Engineer: This site on a YqcC-like domain-containing protein from Vibrio mixes greasy side chains with acidic ones, across loops and helices. An antibody Fv has to cover the former without stranding the latter away from water or a polar partner.

The target is: MTNTSTLTGLLRQLELELKRLGWWDEIPPEPALLQSEMPFAVDTLAPQQWLQWIFIARIQQMMAQGASLPKGFLLTPYFEEAWKEQRDTQTLLSILRTIDEVSQ

The starting Fv is: VH: QVQLVQSGAEVKKPGSSVKVSCKASGYTSLIYPISWVRQAPGQGLEYLGYILIVVGAANYNEKFKGRVTITADKSTSTAYMELSSLRSEDTAVYYCARHSPKKYEGRSLLVWGQGTMVTVSS VL: DVVMTQSPLSLPVTLGQPASISCRSSQSLLNKFGGYDLNWFQQRPGQSPRRLIYKASIRASGVPDRFSGSGSGTDFTLKISRVEAEDVGVYYCMQSLQLPYTFGQGTKLEIK

Computed backbone of the complex, before any changes:
């Protein structure tokens, strides 16, 4: 089981880093964009939107309900490719790599 | 921009398998799905499924589930479509197509490969 | 699966005249944004398909403005205001509301 305290801290770091980059939105996307059937909602959401409105939100909901946390996240390959032309994402990617590692 | 280059034409016997490749080349991101579509001679287009190369996640048209396998090799930016238990009605041009990178267009097939003719005959 | 039906299947047109192709779906293509997930492709002889229209009415980049799309619900139309020789080919509608994506049978446009 993934350590809830450790994951909570990593999600907080993720939120703070998204805010630093100006990638944390206060207004959610249209609800239908959140209902994509494709992995990472690649057809409807930008990578940072998926992270904020799907990944972080879902994990926080699961923790609040006492549900078993998922194992074996595979976040890093997607975001490394998605942000390969972006500067200033190194800290974000480092946090994501740690999330993948601790979820094993 | 992105180009999709497919493997060459193939002639196969009934009951065998074929594996078609689709290499994404040029300046591109691998986060956008690659779909497979086929076209029998003189006929329309038929959707087979897609793959997200970056993580190897595939989705299949139920009609072909069990006979079609869609895979990827991220290191070569290549998607593969394998069709087994070939029949004469599987004779077709097989296309790969990449989804649009724009979020409002992400359900449309923007870039198409040149097509791969697969002929199934005894 | 959503069944897509095109008409006509064969469309001979005089150069410079308008052309119209109809596409009907077996269920509404209305998405949750109030738009329609209907696409049009052109396939010239011996070539791969090329995207013309997405979201029923939005012309793809590099597509001449003589092409336009319209429609709602289950009924959609592709129009060419003045047909040119280079427009010869087969035209397909495709729904992308739900997987598997499905295509109409195609409309073969010819210069008569």
């Amino acid at each position: 089981m993934t350590n809830t305290s450790t994951l909570t801290g990593l999600l907080r770091q993720l939120e703070l880093e998204l805010k630093r980059l100006g990638w944390w939105d206060e207004i959610p996307p249209e609800p239908a964009l959140l209902q994509s059937e494709m992995p990472f909602a690649v057809d409807t959401l930008a990578p940072q939107q998926w992270l904020q409105w799907i990944f972080i939100a879902r994990i926080q909901q699961m923790m609040a309900q006492g549900a078993s946390l998922p194992k074996g996240f595979l976040l890093t390959p997607y975001f490394e490719e998605a942000w390969k032309e972006q500067r200033d994402t190194q800290t974000l990617l480092s946090i994501l790599r740690t999330i993948d590692e601790v979820s094993q | 921009q992105v180009q999709l280059v497919q493997s060459g034409a193939e002639v196969k016997k009934p009951g065998s398998s074929v594996k078609v490749s689709c290499k994404a080349s040029g300046y591109t991101s691998l986060i956008y799905p690659i779909s497979w579509v086929r076209q029998a001679p003189g006929q329309g287009l038929e959707y087979l499924g897609y793959i997200l190369i970056v993580v190897g996640a595939a989705n299949y048209n139920e009609k072909f589930k069990g006979r079609v396998t869609i895979t990827a090799d991220k290191s070569t930016s290549t998607a593969y479509m394998e069709l087994s238990s070939l029949r004469s009605e599987d004779t077709a041009v097989y296309y790969c197509a990449r989804h649009s990178p724009k979020k409002y267009e992400g359900r449309s097939l923007l870039v198409w490969g040149q097509g791969t003719m697969v002929t199934v005959s005894s | 699966d959503v069944v897509m039906t095109q008409s006509p299947l064969s469309l001979p047109v005089t150069l410079g005249q308008p052309a119209s192709i109809s596409c009907r779906s077996s269920q509404s293509l209305l998405n949750k944004f109030g738009g329609y997930d209907l696409n049009w492709f052109q396939q010239r002889p011996g070539q791969s398909p090329r995207r013309l229209i997405y979201k029923a009415s939005i012309r793809a980049s590099g597509v001449p403005d003589r092409f336009s799309g319209s429609g709602s619900g289950t009924d959609f139309t592709l129009k060419i205001s003045r047909v040119e020789a280079e427009d010869v080919g087969v035209y397909y509608c495709m729904q992308s509301l739900q997987l598997p994506y499905t295509f109409g049978q195609g409309t073969k446009l010819e210069i008569k």

Analyst: Every structure and outcome here is computed, so nothing said about binding is a measurement. H: and L: mark the binder's heavy and light chains, target residues have no prefix, and numbering is sequential along each chain.

Engineer: What does H:Y27K/H:I31Y do in CDR-H1?

Analyst: Predicted affinity is far lower, so the starting design remains the current lead. There, H:Y27 hydrogen-bonds to E85, while H:I31 nestles against Y78, E81 and A82 on a target helix. The mutant cannot be placed reliably. Tyrosine may be too bulky for that helix face, but the two changes cannot be separated.

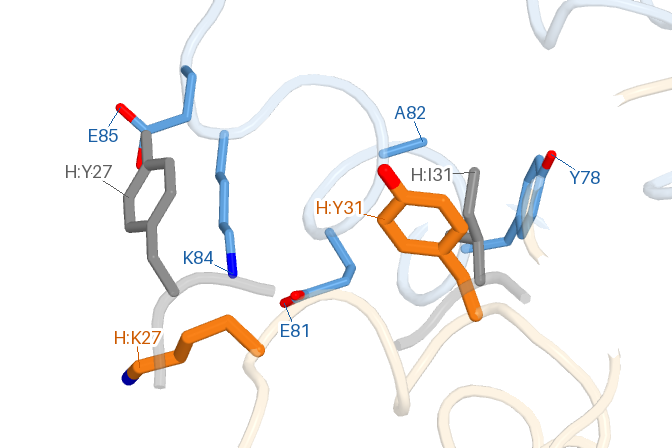
H:Y27K/H:I31Y near Y78, E81, A82, K84 and E85, with old side chains gray, new ones orange and target residues blue. Here and below, any dashes link polar atoms that lie close in one sampled model; only those that persist from model to model count as bonds in the text.

Engineer: And H:Y27F/H:A57T, in CDR-H1 and CDR-H2?

Analyst: The modelled interface improves, and this becomes the current lead. Without the hydroxyl, H:F27 gives up E85 and only grazes K84. H:T57 brushes P39, as alanine does. These contacts do not explain the gain, and neither change can claim it alone.

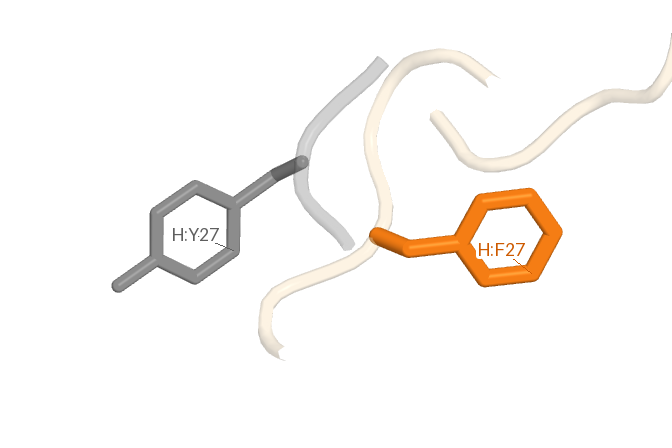
H:Y27F, with the old binder laid onto the new pose and no target residue close enough to draw.

Engineer: What about L:I58T in CDR-L2?

Analyst: It is predicted to be harmless, but brings no gain and is not kept. Neither side chain makes lasting contact with the target.

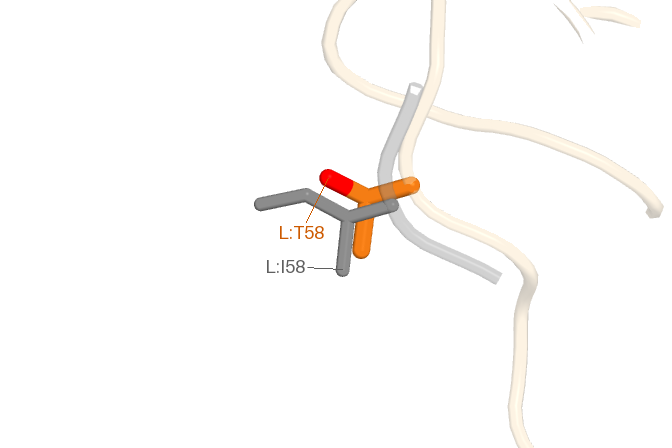
L:I58T, with no target residue within drawing range.

Engineer: How does H:F27Y/H:L30T fare in CDR-H1?

Analyst: The modelled interface deteriorates sharply, leaving no trustworthy pose. In the current lead, H:L30 lies against E81 and hydrogen-bonds to it through the backbone. Since the starting design accommodates H:Y27, suspicion falls on threonine, whose short, beta-branched side chain may disturb the loop.

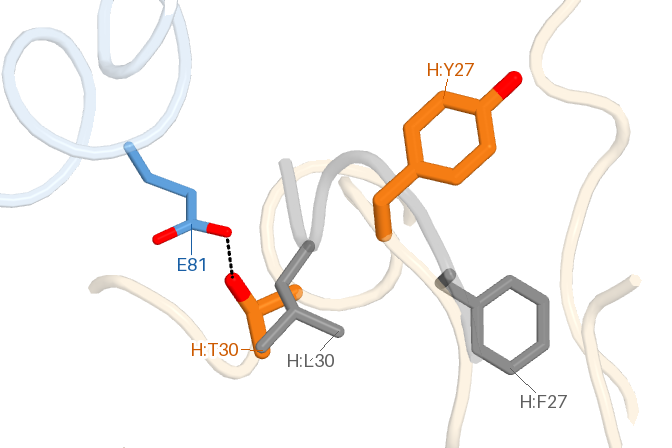
H:F27Y/H:L30T, shown with target E81.

Engineer: What comes of H:K103R in CDR-H3?

Analyst: Predicted affinity is about the same, and the current lead stands. Lysine skims D43 and T44, whereas arginine rests against T44. Both are long and positive, which may make them nearly interchangeable.

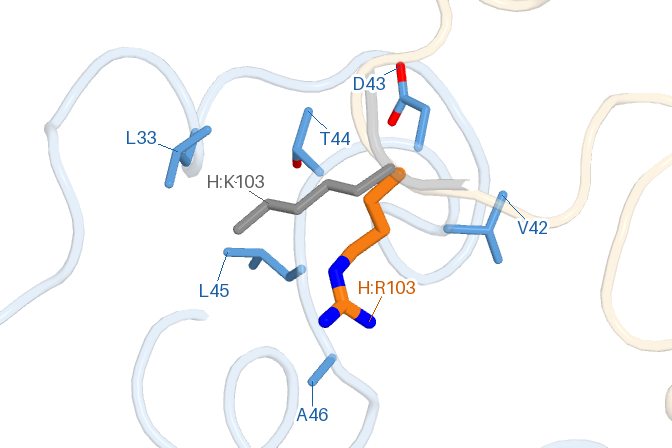
H:K103R among target L33, V42, D43, T44, L45 and A46.

Engineer: And H:H99Y, in the same loop?

Analyst: It is predicted to be very harmful. Histidine lightly touches M38, while tyrosine presses against D43. The larger ring may crowd the loop or screen that carboxylate from water, so a new contact need not be a favorable one.

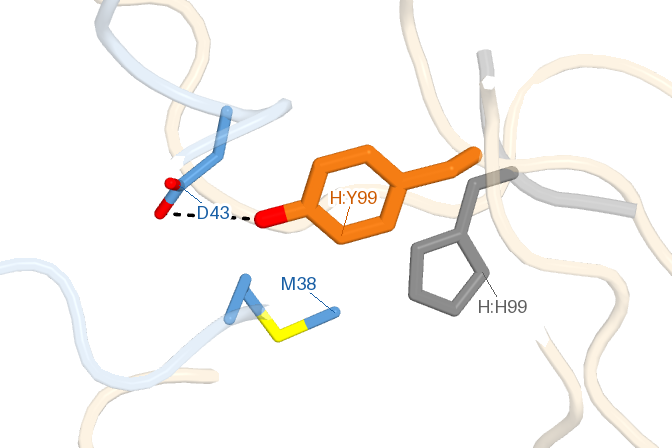
H:H99Y beside target M38 and D43.

Engineer: What happens with H:F27Y/H:I31L?

Analyst: Predicted affinity is much lower. The fit of H:I31 against Y78, E81 and A82 gives way to an uncertain pose. H:F27Y merely restores a starting residue, so leucine is the likelier cause. It matches isoleucine in size but branches differently, suggesting that shape matters here.

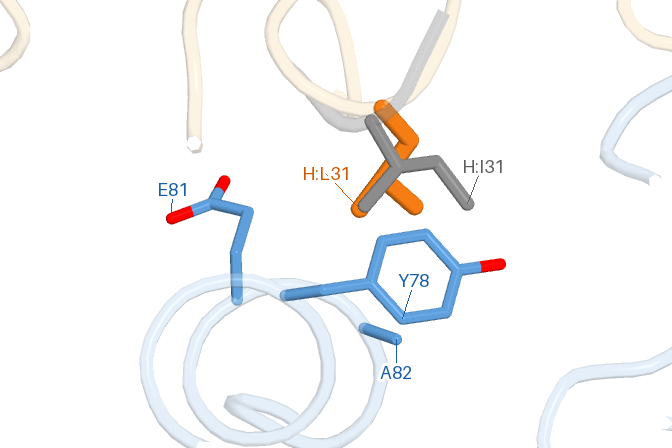
H:I31L facing target Y78, E81 and A82.

Engineer: How about H:T57L/H:K103R?

Analyst: The pair is predicted to be helpful, and both changes enter the current lead. H:L57 settles against P39, which threonine only brushes, and H:R103 lies against L45 and A46 in place of lysine's faint contacts with D43 and T44. Because H:K103R alone is neutral, leucine meeting the nonpolar proline ring probably supplies the gain, though the two may cooperate.

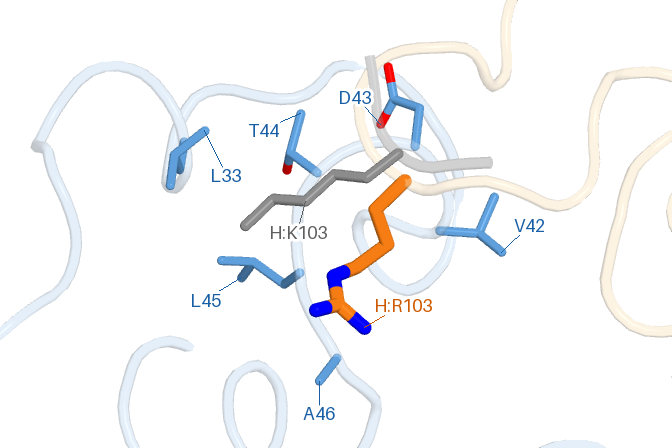
H:K103R in the paired mutant, with target L33, V42, D43, T44, L45 and A46.

Engineer: What does H:V55M do in CDR-H2?

Analyst: Predicted affinity hardly moves, so valine stays. Methionine keeps the F40 contact and also reaches P77 and Y78. The cost of ordering a flexible side chain may cancel the extra packing.

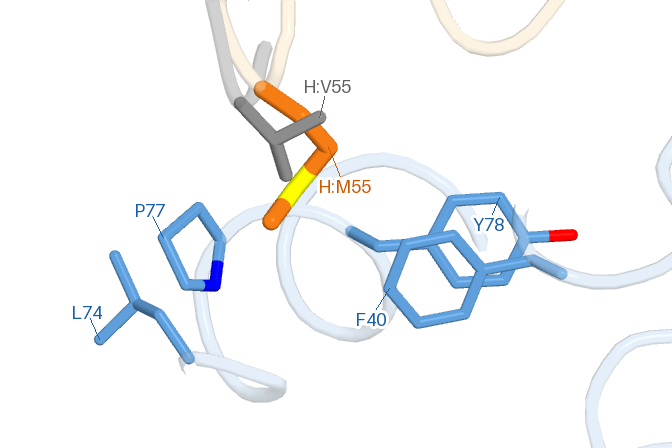
H:V55M near target F40, L74, P77 and Y78.

Engineer: And H:R103Y?

Analyst: The modelled interface deteriorates, and arginine stays. Tyrosine trades L45 and A46 for contact with T44 and a hydrogen bond between its backbone and that of D43. Since lysine and arginine perform alike, a flexible, positive side chain may suit this spot near an acid better than a neutral ring.

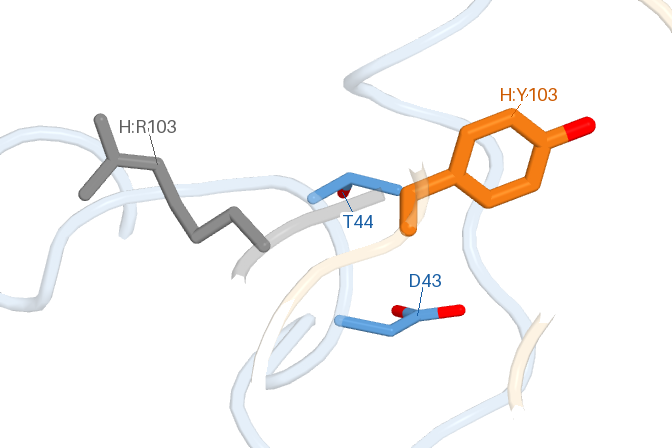
H:R103Y by target D43 and T44, with the old binder laid onto the new pose.

Engineer: What about H:Y50W in CDR-H2?

Analyst: Predicted affinity is lower. Tyrosine spans M38 and P39, but tryptophan holds only P39. H:L52 picks up F40, which apparently does not make up for poorer coverage of the methionine.

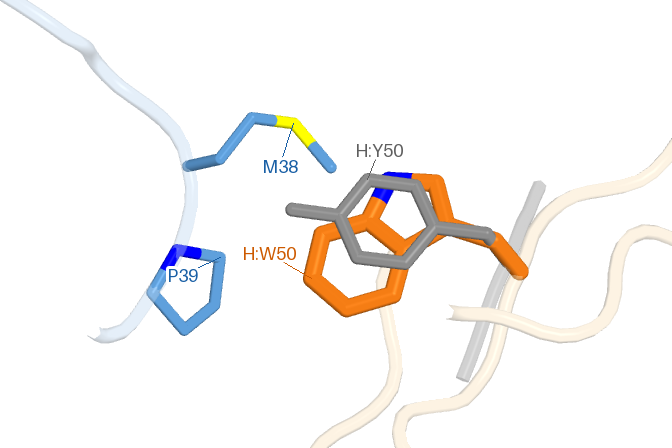
H:Y50W next to target M38 and P39.

Engineer: How does L:Q98K fare in CDR-L3?

Analyst: The change is predicted to be harmless, with no benefit, and is left behind. Neither glutamine nor lysine engages the target steadily, so the added charge finds no lasting partner.

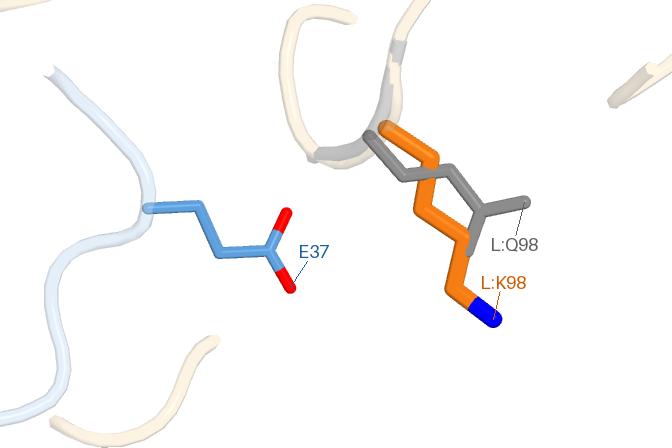
L:Q98K, shown with target E37.

Engineer: And H:P33F in CDR-H1?

Analyst: Predicted affinity is higher, making this mutant the current lead. In the preceding lead, proline touches only M38, whereas phenylalanine covers M38, P39 and V42. H:L52 also gains F40, and H:V54 gains P77. The broad ring probably buries more of this nonpolar target loop and helps CDR-H2 settle.

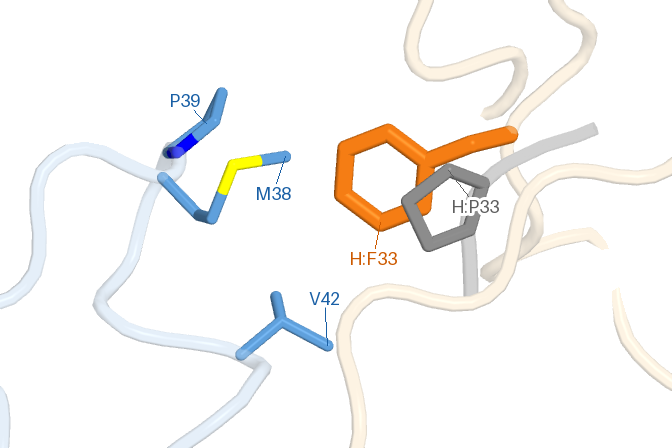
H:P33F with target M38, P39 and V42.

Engineer: What comes of L:F33Y in CDR-L1?

Analyst: It is predicted to be harmful. Phenylalanine lies across target A32 and L33, while tyrosine keeps only the latter. H:R107 also loses the salt bridge it makes with E37 in the current lead. The added hydroxyl may suit this greasy helical patch poorly and shift the Fv.

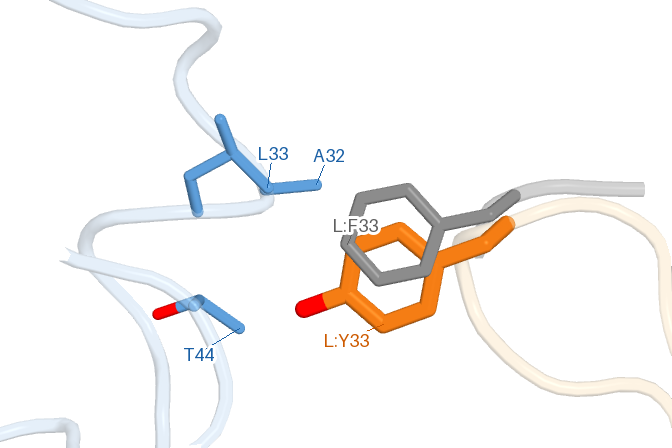
L:F33Y near target A32, L33 and T44.

Engineer: How about H:L30R/H:L57N?

Analyst: This mutant has lower predicted affinity. H:R30 keeps leucine's packing and backbone hydrogen bond with E81 and adds a salt bridge to it, but the bridge from H:R107 to E37 disappears. H:N57 still meets P39, though an amide is probably a poorer partner for that ring than leucine. Either change could be responsible.

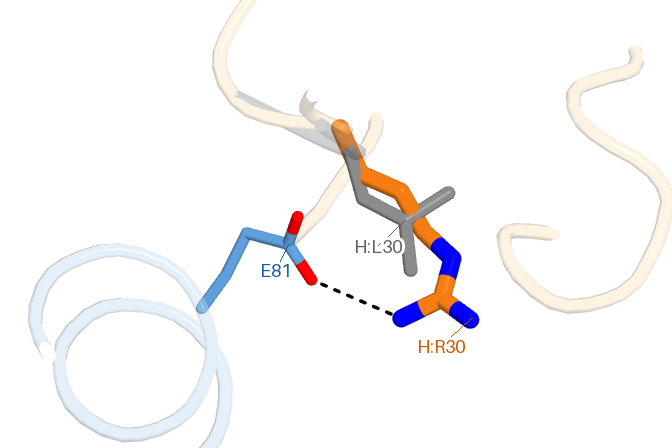
H:L30R beside target E81.

Engineer: What does H:I31N/H:P101R do, in CDR-H1 and CDR-H3?

Analyst: The modelled interface deteriorates severely, and no dependable pose emerges. In the current lead, H:I31 sits on Y78, E81 and A82, and H:P101 on M38 and D43. Making both polar, while removing proline's rigidity, may undo both patches, although the blame cannot be divided.

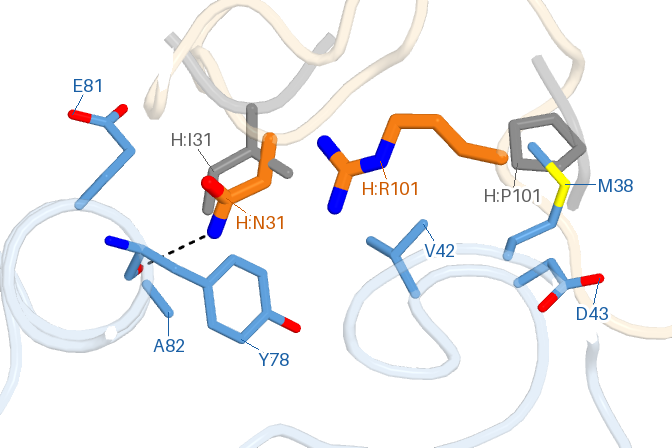
H:I31N/H:P101R with target M38, V42, D43, Y78, E81 and A82.

Engineer: And H:L30K/H:R107N, in those same loops?

Analyst: The pair is predicted to be harmful, so the current lead holds. H:K30 preserves leucine's contacts with E81, but neutral H:N107 cannot form the E37 salt bridge and only grazes D43. H:Y50 also loses P39, and L:K32 its hydrogen bond to Q35. The missing bridge is a plausible cause, though it is not isolated.

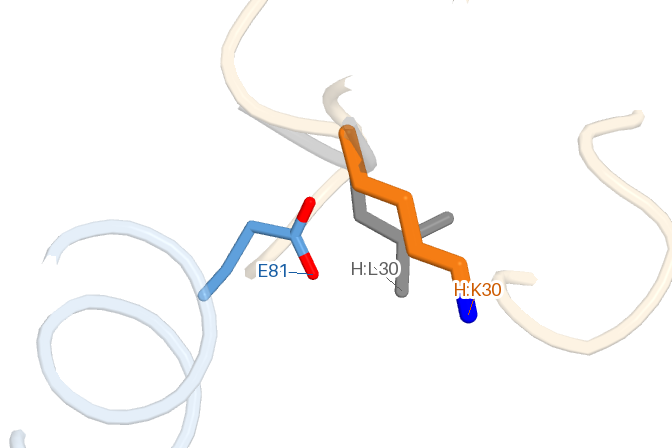
H:L30K next to target E81.

Engineer: Which design comes out best overall?

Analyst: The one carrying H:Y27F/H:P33F/H:A57L/H:K103R. Its predicted affinity is far higher than that of the starting Fv, and its interface is modelled with confidence.

Its sequence is: VH: QVQLVQSGAEVKKPGSSVKVSCKASGFTSLIYFISWVRQAPGQGLEYLGYILIVVGLANYNEKFKGRVTITADKSTSTAYMELSSLRSEDTAVYYCARHSPKRYEGRSLLVWGQGTMVTVSS VL: DVVMTQSPLSLPVTLGQPASISCRSSQSLLNKFGGYDLNWFQQRPGQSPRRLIYKASIRASGVPDRFSGSGSGTDFTLKISRVEAEDVGVYYCMQSLQLPYTFGQGTKLEIK

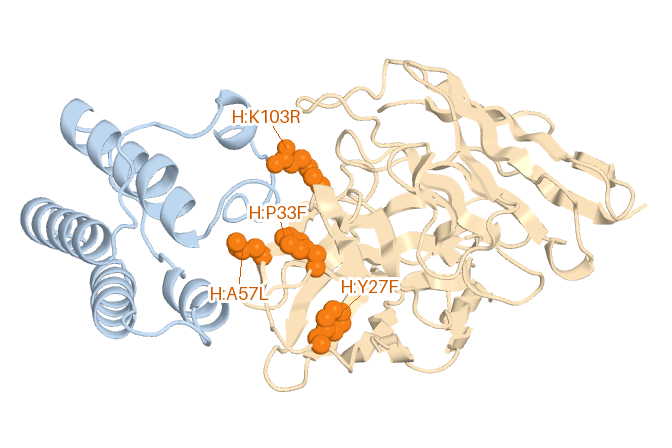
The whole final complex, with the target pale blue, the binder pale orange and side chains that differ from the start as orange spheres.

Engineer: So what does this target want from a binder?

Analyst: The predictions favor well-fitted nonpolar cover for M38, P39, F40 and V42, with aromatic rings at H:F33 and H:Y50 and aliphatic side chains at H:L52, H:V55 and H:L57. On the helix from P77 to A82, they favor H:L30, H:I31 and H:V54, supported by hydrogen bonds from H:S29 and the H:L30 backbone to E81, and a backbone hydrogen bond between H:T28 and K84. L:F33 covers target A32 and L33. Long, positive side chains complete the site, with H:R107 pairing with E37 and L:K32 hydrogen-bonding to Q35. Lysine or arginine also suits H:103, although it has no firm contact in the final model.

The predictions disfavor larger rings at H:50 and H:99, and tyrosine at L:33 or H:103. Every mutant that replaces H:I31 or H:L30 also has lower predicted affinity, though always alongside a second change. Extra contacts alone, even a salt bridge, do not ensure a better modelled interface.